Client: The target is ribonucleoside-diphosphate reductase, with this sequence: MKQRPKSLKSQTIKTKCGFGVLYVTISEDKDGKLFETFLHIGKSGGSIRAKAEAIGRLVSLCLRSGIDIKDVIKQLENIEGNHPVNYDGKLIKSMPDAFAWVLKEYLKE

The starting antibody Fv, numbered sequentially along each chain, is: VH: EVQLLESGGGLVQPGGSLRLSCAASGFTLGKYATAWVRQAPGKGLEWVSLLERFDSDTYYADSVKGRFTISRDNSKNTLFLQMNRLRVEDTAVYFCVRDKYIFSYGFALWGRGTLVTVSS VL: DIQMTQSPSTLSASVGDRVTMTCRASQTILQLFAWYQQKPGKAPKLLIYQVSNLESGIPSRFSGSGSGTEFTLTISSLQPDDVATYYCQQFFDGITFGLGTKVEIK

Predicted structure:
Amino acid sequence: MKQRPKSLKSQTIKTKCGFGVLYVTISEDKDGKLFETFLHIGKSGGSIRAKAEAIGRLVSLCLRSGIDIKDVIKQLENIEGNHPVNYDGKLIKSMPDAFAWVLKEYLKE
Amino acid sequence: EVQLLESGGGLVQPGGSLRLSCAASGFTLGKYATAWVRQAPGKGLEWVSLLERFDSDTYYADSVKGRFTISRDNSKNTLFLQMNRLRVEDTAVYFCVRDKYIFSYGFALWGRGTLVTVSS
Amino acid sequence: DIQMTQSPSTLSASVGDRVTMTCRASQTILQLFAWYQQKPGKAPKLLIYQVSNLESGIPSRFSGSGSGTEFTLTISSLQPDDVATYYCQQFFDGITFGLGTKVEIK
């Protein structure tokens, strides 16, 4: 498992899910590979914020452990929740689904 | 050659209306987040309104909510700002702006601006 | 509303000096932060986006850093062409610009 460098190149990307604005911070190592993710949900209850943080931390652990990001995306995409939203030309089915979409779009760059 | 060109500024009385246009060339407006930013004479920059790509959402500064409407005509590749119930404090140069590309969150493309003067 | 406080309001330095200016957000804004340069009579120009990414065509003497609530723009060696007003901007919740830092050569 890779050690975290003291500073990383990172970006924050905004999207939406049924609980509001989802901010996804994606960090890369010196070789441009995904290294960490952090999730922040805007103005929402503490339970949803805690779950978003947990998902982001677990995906970070997966990336540091050498798990292929494509396998992570498979586990997150198309998860259905109770609060789907139409945003950015598509149906976003849940917070994990929104996160998967951000990862897919980021990788197409 | 990617460009934004504003038009429609001028002198208007308080309470009046004005519609600003911003013609885009060299790219498709609807694929980018676009916005209006204004600058009163001798003052700093103030964001006015934002239209997300694909017309997903619109946003307004509190100072203009309910008075201004941002919109886009995709067939003319033109962004608009409809300004109603104008006030003296709306006097400014109005810039049309575009985000750099998806996920960048920085206004990389600016028009030259169009002057709106609200005066009796 | 997120307030963006720039300091100093005016900065006077000699050609070749290292110049640093700061911008403080009233809350955490993550990486959703940009710097702009504006010369008199001209439209603003994007210098840096997402805190530290240098815009294409901007000289490498410009750099950005920071995190959380405090952000810094640095010009490693001030040039006459850098005389301008510099604005910071957050894109986290709504959009807010700072009041600007005017850079002059003494």

Consultant: Every structure and outcome here is predicted, and none rests on measurement.

Client: In the first trial, does heavy-chain Y101F reduce the binder's affinity for the target?

Consultant: No, predicted affinity seems steady. Neither tyrosine nor phenylalanine makes a lasting target contact from this CDR-H3 position, so the hydroxyl appears dispensable. The starting design remains the template, the best design so far, on which each replacement is made.

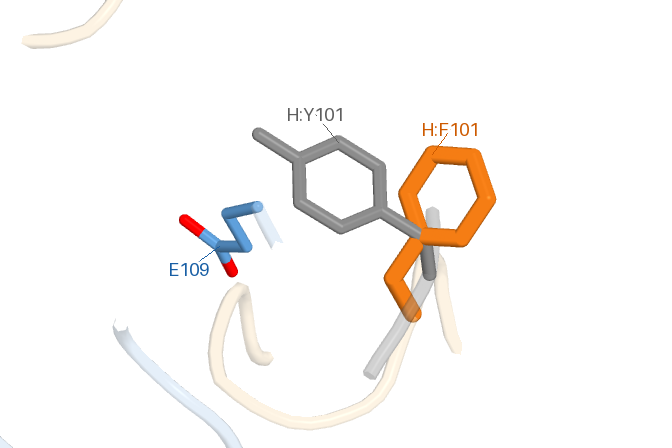
Heavy-chain Y101F is shown with target E109, with the old side chain gray, the new one orange and the target blue. Here and below, any dashes link polar atoms that lie close in one sampled model; a bond that most other predictions lack is treated as absent in the text.

Client: After heavy-chain F54L, does binding go down?

Consultant: No, it is predicted to stay level. In CDR-H2, leucine rests against target D88 just as phenylalanine does, which suggests that this contact needs no aromatic ring. The template keeps phenylalanine.

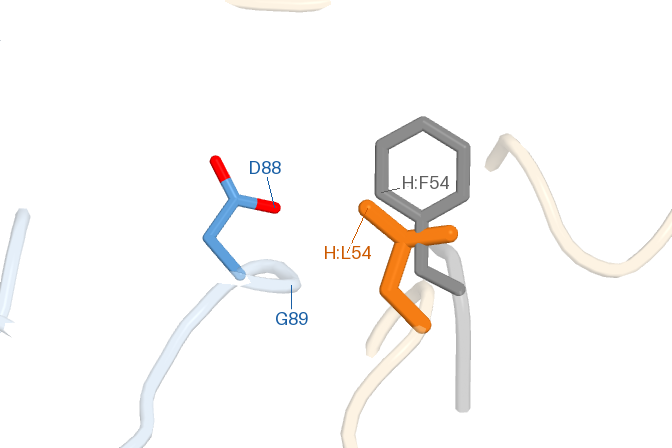
Heavy-chain F54L is shown with target D88 and G89.

Client: Does light-chain N53Y tighten or loosen the modelled complex?

Consultant: It tightens the modelled complex. The asparagine in CDR-L2 only grazes target K9, whereas tyrosine lies against both K9 and Q11. Its broad ring probably offers the long side chains of those target residues more surface to settle on. This replacement joins the template.

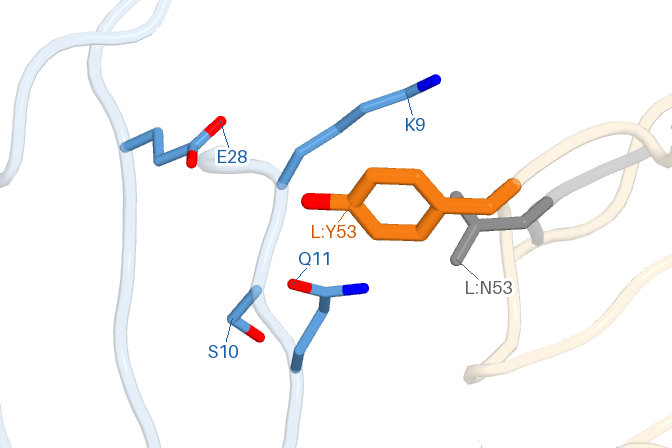
Light-chain N53Y is shown with target K9, S10, Q11 and E28.

Client: In what direction, if any, would heavy-chain Y101R move binding?

Consultant: In neither; predicted binding stays put. Arginine forms a salt bridge with target E109, where tyrosine has no stable partner. The attraction may be offset by the cost of drawing both charges away from water and restraining a flexible side chain. The template is unchanged.

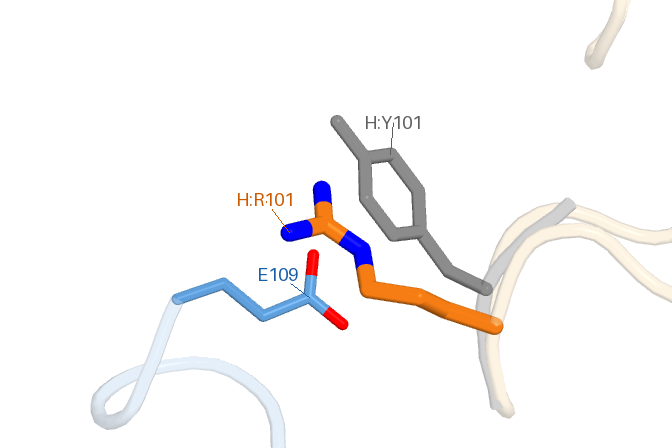
Heavy-chain Y101R is shown with target E109.

Client: Would the heavy-chain F103G variant bind more weakly than the template, or more strongly?

Consultant: Probably neither; the predictions are roughly equal. This CDR-H3 phenylalanine sits against target I13 and E105, while glycine only brushes Q11, T12 and I13. Heavy-chain R53 also comes near target K90, another positive charge. The contacts do not explain why losing a whole ring costs so little. Phenylalanine stays.

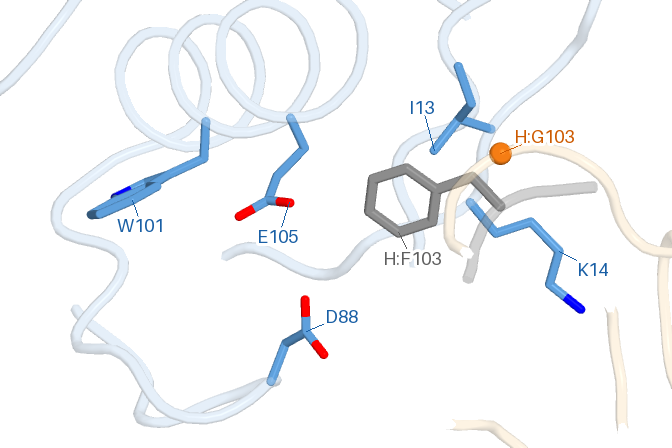
Heavy-chain F103G is shown with target I13, K14, D88, W101 and E105.

Client: Does heavy-chain A33L reduce affinity?

Consultant: No, computed affinity seems unchanged. Neither alanine nor leucine engages the target consistently from this CDR-H1 site, so the added hydrophobic bulk apparently finds nothing there to bury. It is not carried forward.

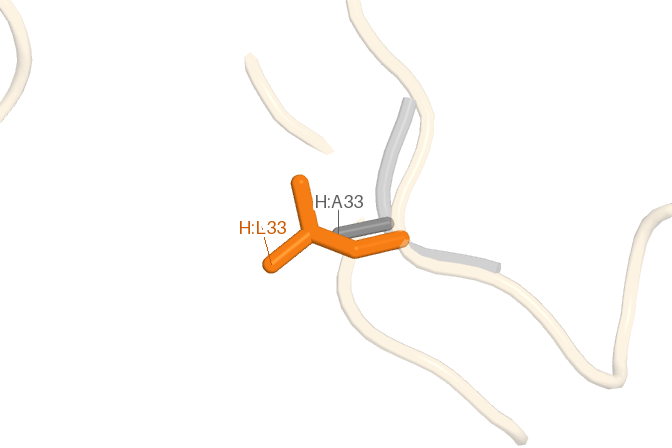
Heavy-chain A33L is shown with no target residue near enough to draw.

Client: After light-chain L32N, does binding go down?

Consultant: Yes, predicted binding drops sharply. This CDR-L1 leucine nestles against target T12, K14 and Y23. With asparagine, the antibody cannot be placed reliably on the target, so its new contacts are unknown. A polar amide is plausibly a poor substitute for leucine against a tyrosine ring and the hydrocarbon stem of a lysine. The template keeps leucine.

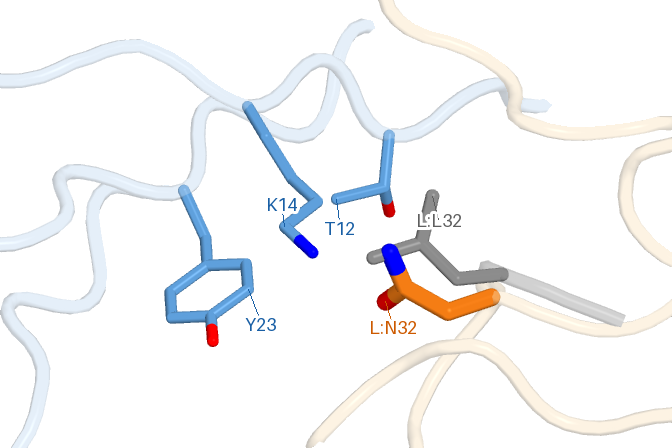
Light-chain L32N is laid onto the template's pose, with target T12, K14 and Y23.

Client: Does heavy-chain S56V tighten or loosen the complex?

Consultant: It loosens the modelled complex. The CDR-H2 serine touches target Y87 and hydrogen-bonds to the backbone of D88. Valine touches both but has no hydroxyl to make that bond, a likely reason for the decline. Light-chain Q31 also loses contact with target S10. Serine is retained.

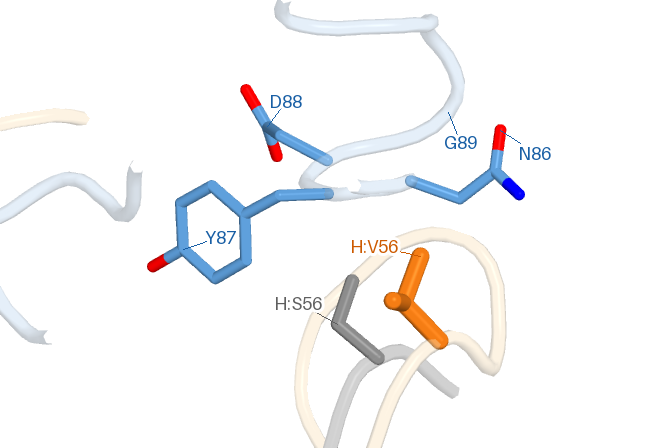
Heavy-chain S56V is shown with target N86, Y87, D88 and G89.

Client: Which way, if any, would light-chain F91D move binding?

Consultant: Neither way, by prediction. This CDR-L3 position keeps its backbone hydrogen bond to target K14, and aspartate adds a salt bridge to the same lysine. However, neighbouring light-chain F92 loses its own backbone bond to that lysine, so gain and loss may cancel. The template stands.

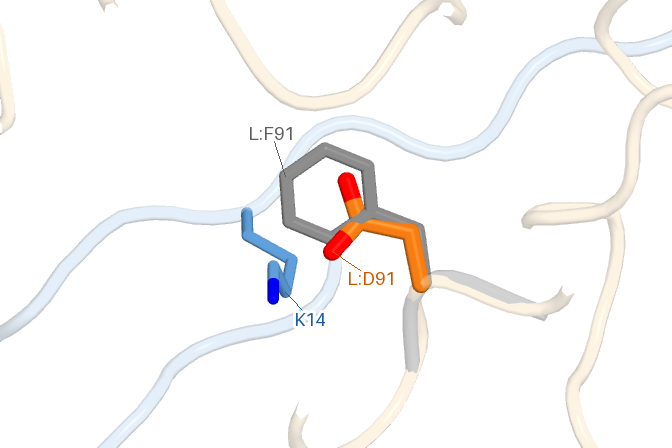
Light-chain F91D is shown with target K14.

Client: Would the light-chain L32F variant bind more weakly than the template, or more strongly?

Consultant: Much more weakly, the prediction suggests. Leucine's fit against target T12, K14 and Y23 gives way to a complex too uncertain to interpret. Phenylalanine is hydrophobic too, so, taken with the asparagine trial, this suggests that size and shape matter as well as oiliness. Leucine stays.

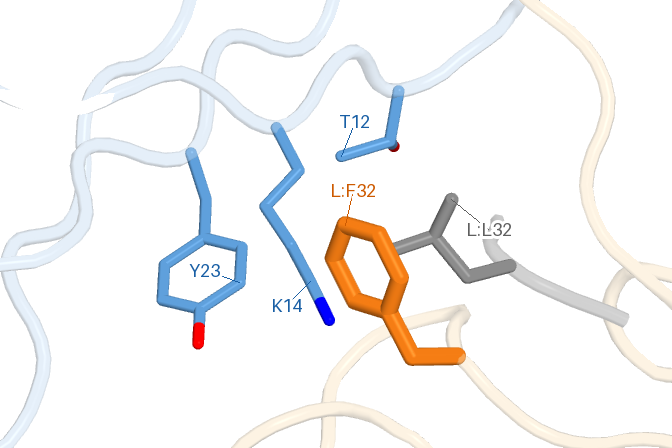
Light-chain L32F is shown with target T12, K14 and Y23.

Client: Does heavy-chain I102P reduce affinity?

Consultant: No, predicted affinity seems to increase. Neither residue holds a steady contact with the target, but the surroundings shift. Heavy-chain Y101 now leans on target E109, and heavy-chain R53 gains a salt bridge with target E105, although it also nears the like charge of target K90. Proline restricts the backbone, so it may help indirectly by shaping CDR-H3. The template takes this replacement.

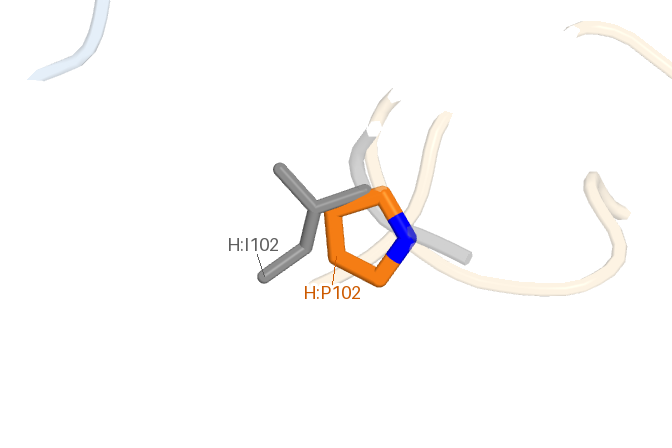
Heavy-chain I102P is shown with no target residue near enough to draw.

Client: After light-chain S52D, does binding fall?

Consultant: No, it is expected to stay level. The backbone hydrogen bond from this CDR-L2 position to target K9 persists, and aspartate also rests against that lysine, though without a salt bridge. Meanwhile, heavy-chain Y101 loses touch with target E109. The template keeps serine.

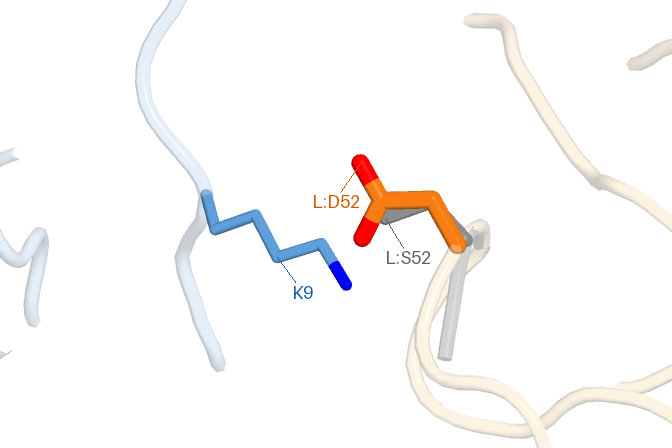
Light-chain S52D is shown with target K9.

Client: Does light-chain L32Y tighten or loosen the complex?

Consultant: It loosens the modelled complex greatly. No dependable arrangement emerges to show what replaces leucine's contacts with target T12, K14 and Y23. Tyrosine, like phenylalanine, may be too bulky, while asparagine may be too polar. All three trials point to a snug site suited to leucine, which the template retains.

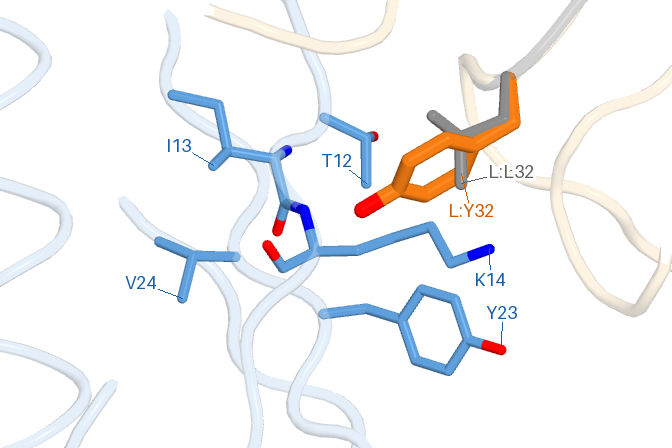
Light-chain L32Y is laid onto the template's pose, with target T12, I13, K14, Y23 and V24.

Client: In what direction, if any, would heavy-chain E52V move binding?

Consultant: Downward, by prediction. The CDR-H2 glutamate lies against target Y87 and hydrogen-bonds to it, while the shorter, nonpolar valine scarcely reaches it. Heavy-chain Y59 also loses its hydrogen bond to target K16, and heavy-chain Y101 its contact with target E109. The position seems to need reach and a hydrogen-bond acceptor, and glutamate stays.

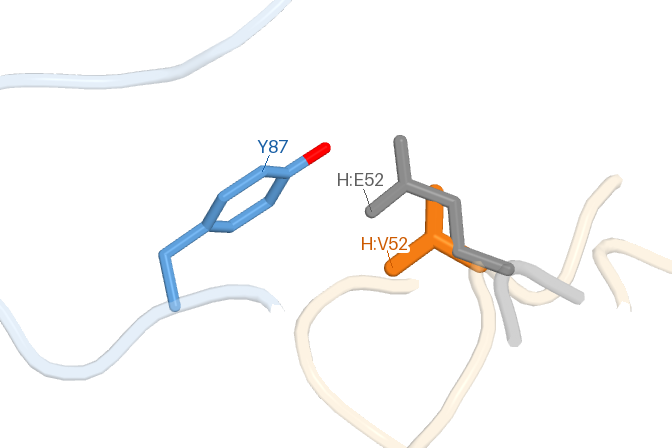
Heavy-chain E52V is shown with target Y87.

Client: Would the light-chain F92Y variant bind more weakly than the template, or more strongly?

Consultant: Probably neither; computed binding is about equal. Both CDR-L3 residues press against target Y23 and use their backbone to hydrogen-bond to target K14 and Y23. Tyrosine adds a hydrogen bond to target H40, which may merely replace bonds to water. The template keeps phenylalanine.

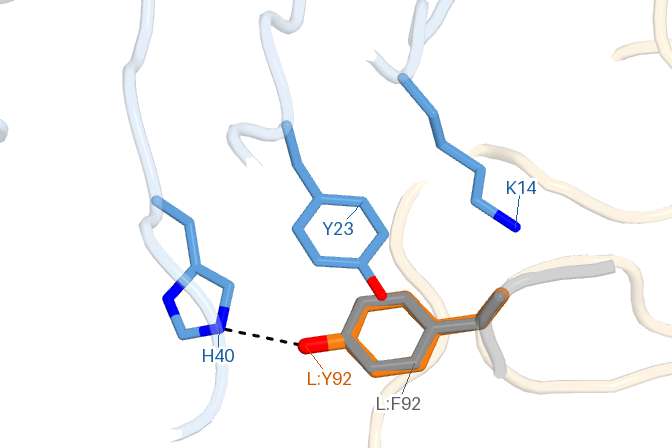
Light-chain F92Y is shown with target K14, Y23 and H40.

Client: Does light-chain Q31Y reduce affinity?

Consultant: No, predicted affinity seems steady. The CDR-L1 glutamine lies along target S10, Q11 and T12 and hydrogen-bonds to S10. Tyrosine gives up that bond and trades packing against target T12 for T25, while the backbone bond to T12 survives. Elsewhere, heavy-chain R53 settles against target D88, and light-chain Y53 loses contact with target Q11. It looks like an even exchange, and glutamine stays.

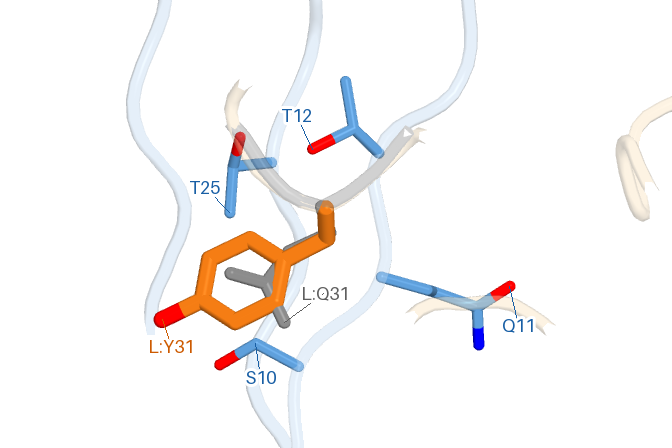
Light-chain Q31Y is shown with target S10, Q11, T12 and T25.

Client: After heavy-chain Y59Q, does binding go down?

Consultant: No, it stays level in the prediction. The CDR-H2 tyrosine hydrogen-bonds to target K16, whereas glutamine has no lasting target contact. That bond seems to contribute little, perhaps because the lysine also has a salt bridge with heavy-chain D57. The template is unchanged.

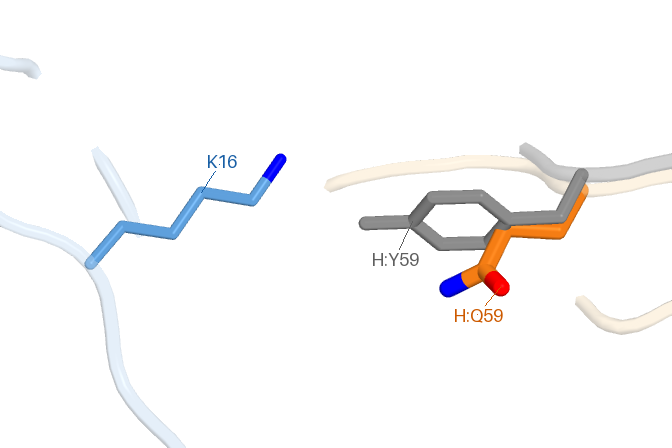
Heavy-chain Y59Q is shown with target K16.

Client: Does heavy-chain F103R tighten or loosen the complex?

Consultant: Neither; the modelled complex is about as tight. Arginine keeps the contact with target I13 but loses the one with E105, forming no salt bridge despite the opposite charges. Heavy-chain Y101 also parts from target E109. As with glycine, the ring seems optional here, though the template retains it.

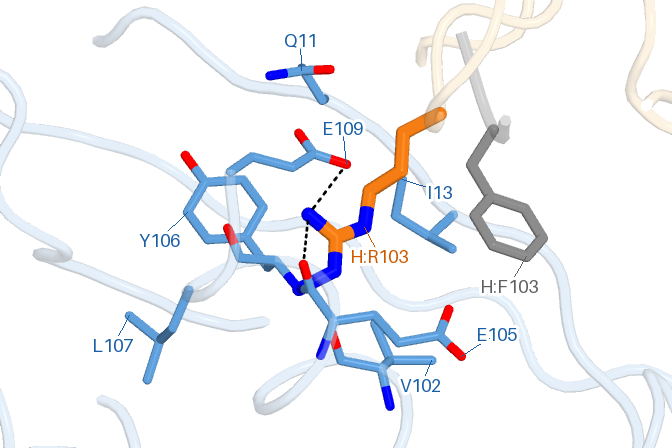
Heavy-chain F103R is shown with target residues including Q11, I13, E105 and E109.

Client: Which design is best overall?

Consultant: The one carrying light-chain N53Y and heavy-chain I102P, which is predicted to bind far better than the start and has a confidently modelled interface. Its sequence is: VH: EVQLLESGGGLVQPGGSLRLSCAASGFTLGKYATAWVRQAPGKGLEWVSLLERFDSDTYYADSVKGRFTISRDNSKNTLFLQMNRLRVEDTAVYFCVRDKYPFSYGFALWGRGTLVTVSS VL: DIQMTQSPSTLSASVGDRVTMTCRASQTILQLFAWYQQKPGKAPKLLIYQVSYLESGIPSRFSGSGSGTEFTLTISSLQPDDVATYYCQQFFDGITFGLGTKVEIK

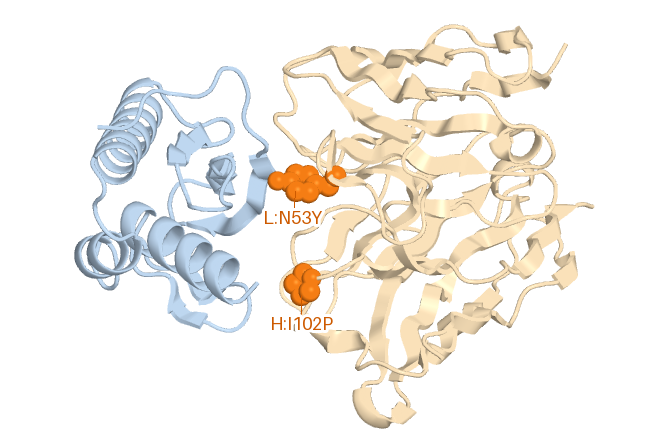
The whole final complex is shown with the target pale blue, the binder pale orange and the side chains that differ from the start as orange spheres.

Client: What does this target want from a binder?

Consultant: The predictions favor close packing and backbone hydrogen bonds along target K9 to K14 and at Y23. Light-chain L30, Q31, L32, Q50, S52, Y53, F91 and F92 supply these, along with heavy-chain Y105. The most sensitive position tried is light-chain 32, where leucine is preferred and asparagine, phenylalanine and tyrosine are all to be avoided. At light-chain 53, a tyrosine ring covering target K9 to Q11 does better than asparagine.

Around target Y87 and D88, they favor side chains that can hydrogen-bond: glutamate at heavy-chain 52 and serine at heavy-chain 56, with valine best avoided at both. Heavy-chain R53 and D57 provide salt bridges, though no trial tests them directly. Proline is favored at heavy-chain 102, probably for the shape of the loop.

Heavy-chain 33, 54, 59, 101 and 103 tolerate the replacements tried, as do light-chain 31, 52, 91 and 92, whose backbone hydrogen bonds survive a change in their own side chains. An extra polar contact is not enough by itself: new salt bridges to target E109 or K14, or a hydrogen bond to target H40, leave predicted binding about the same.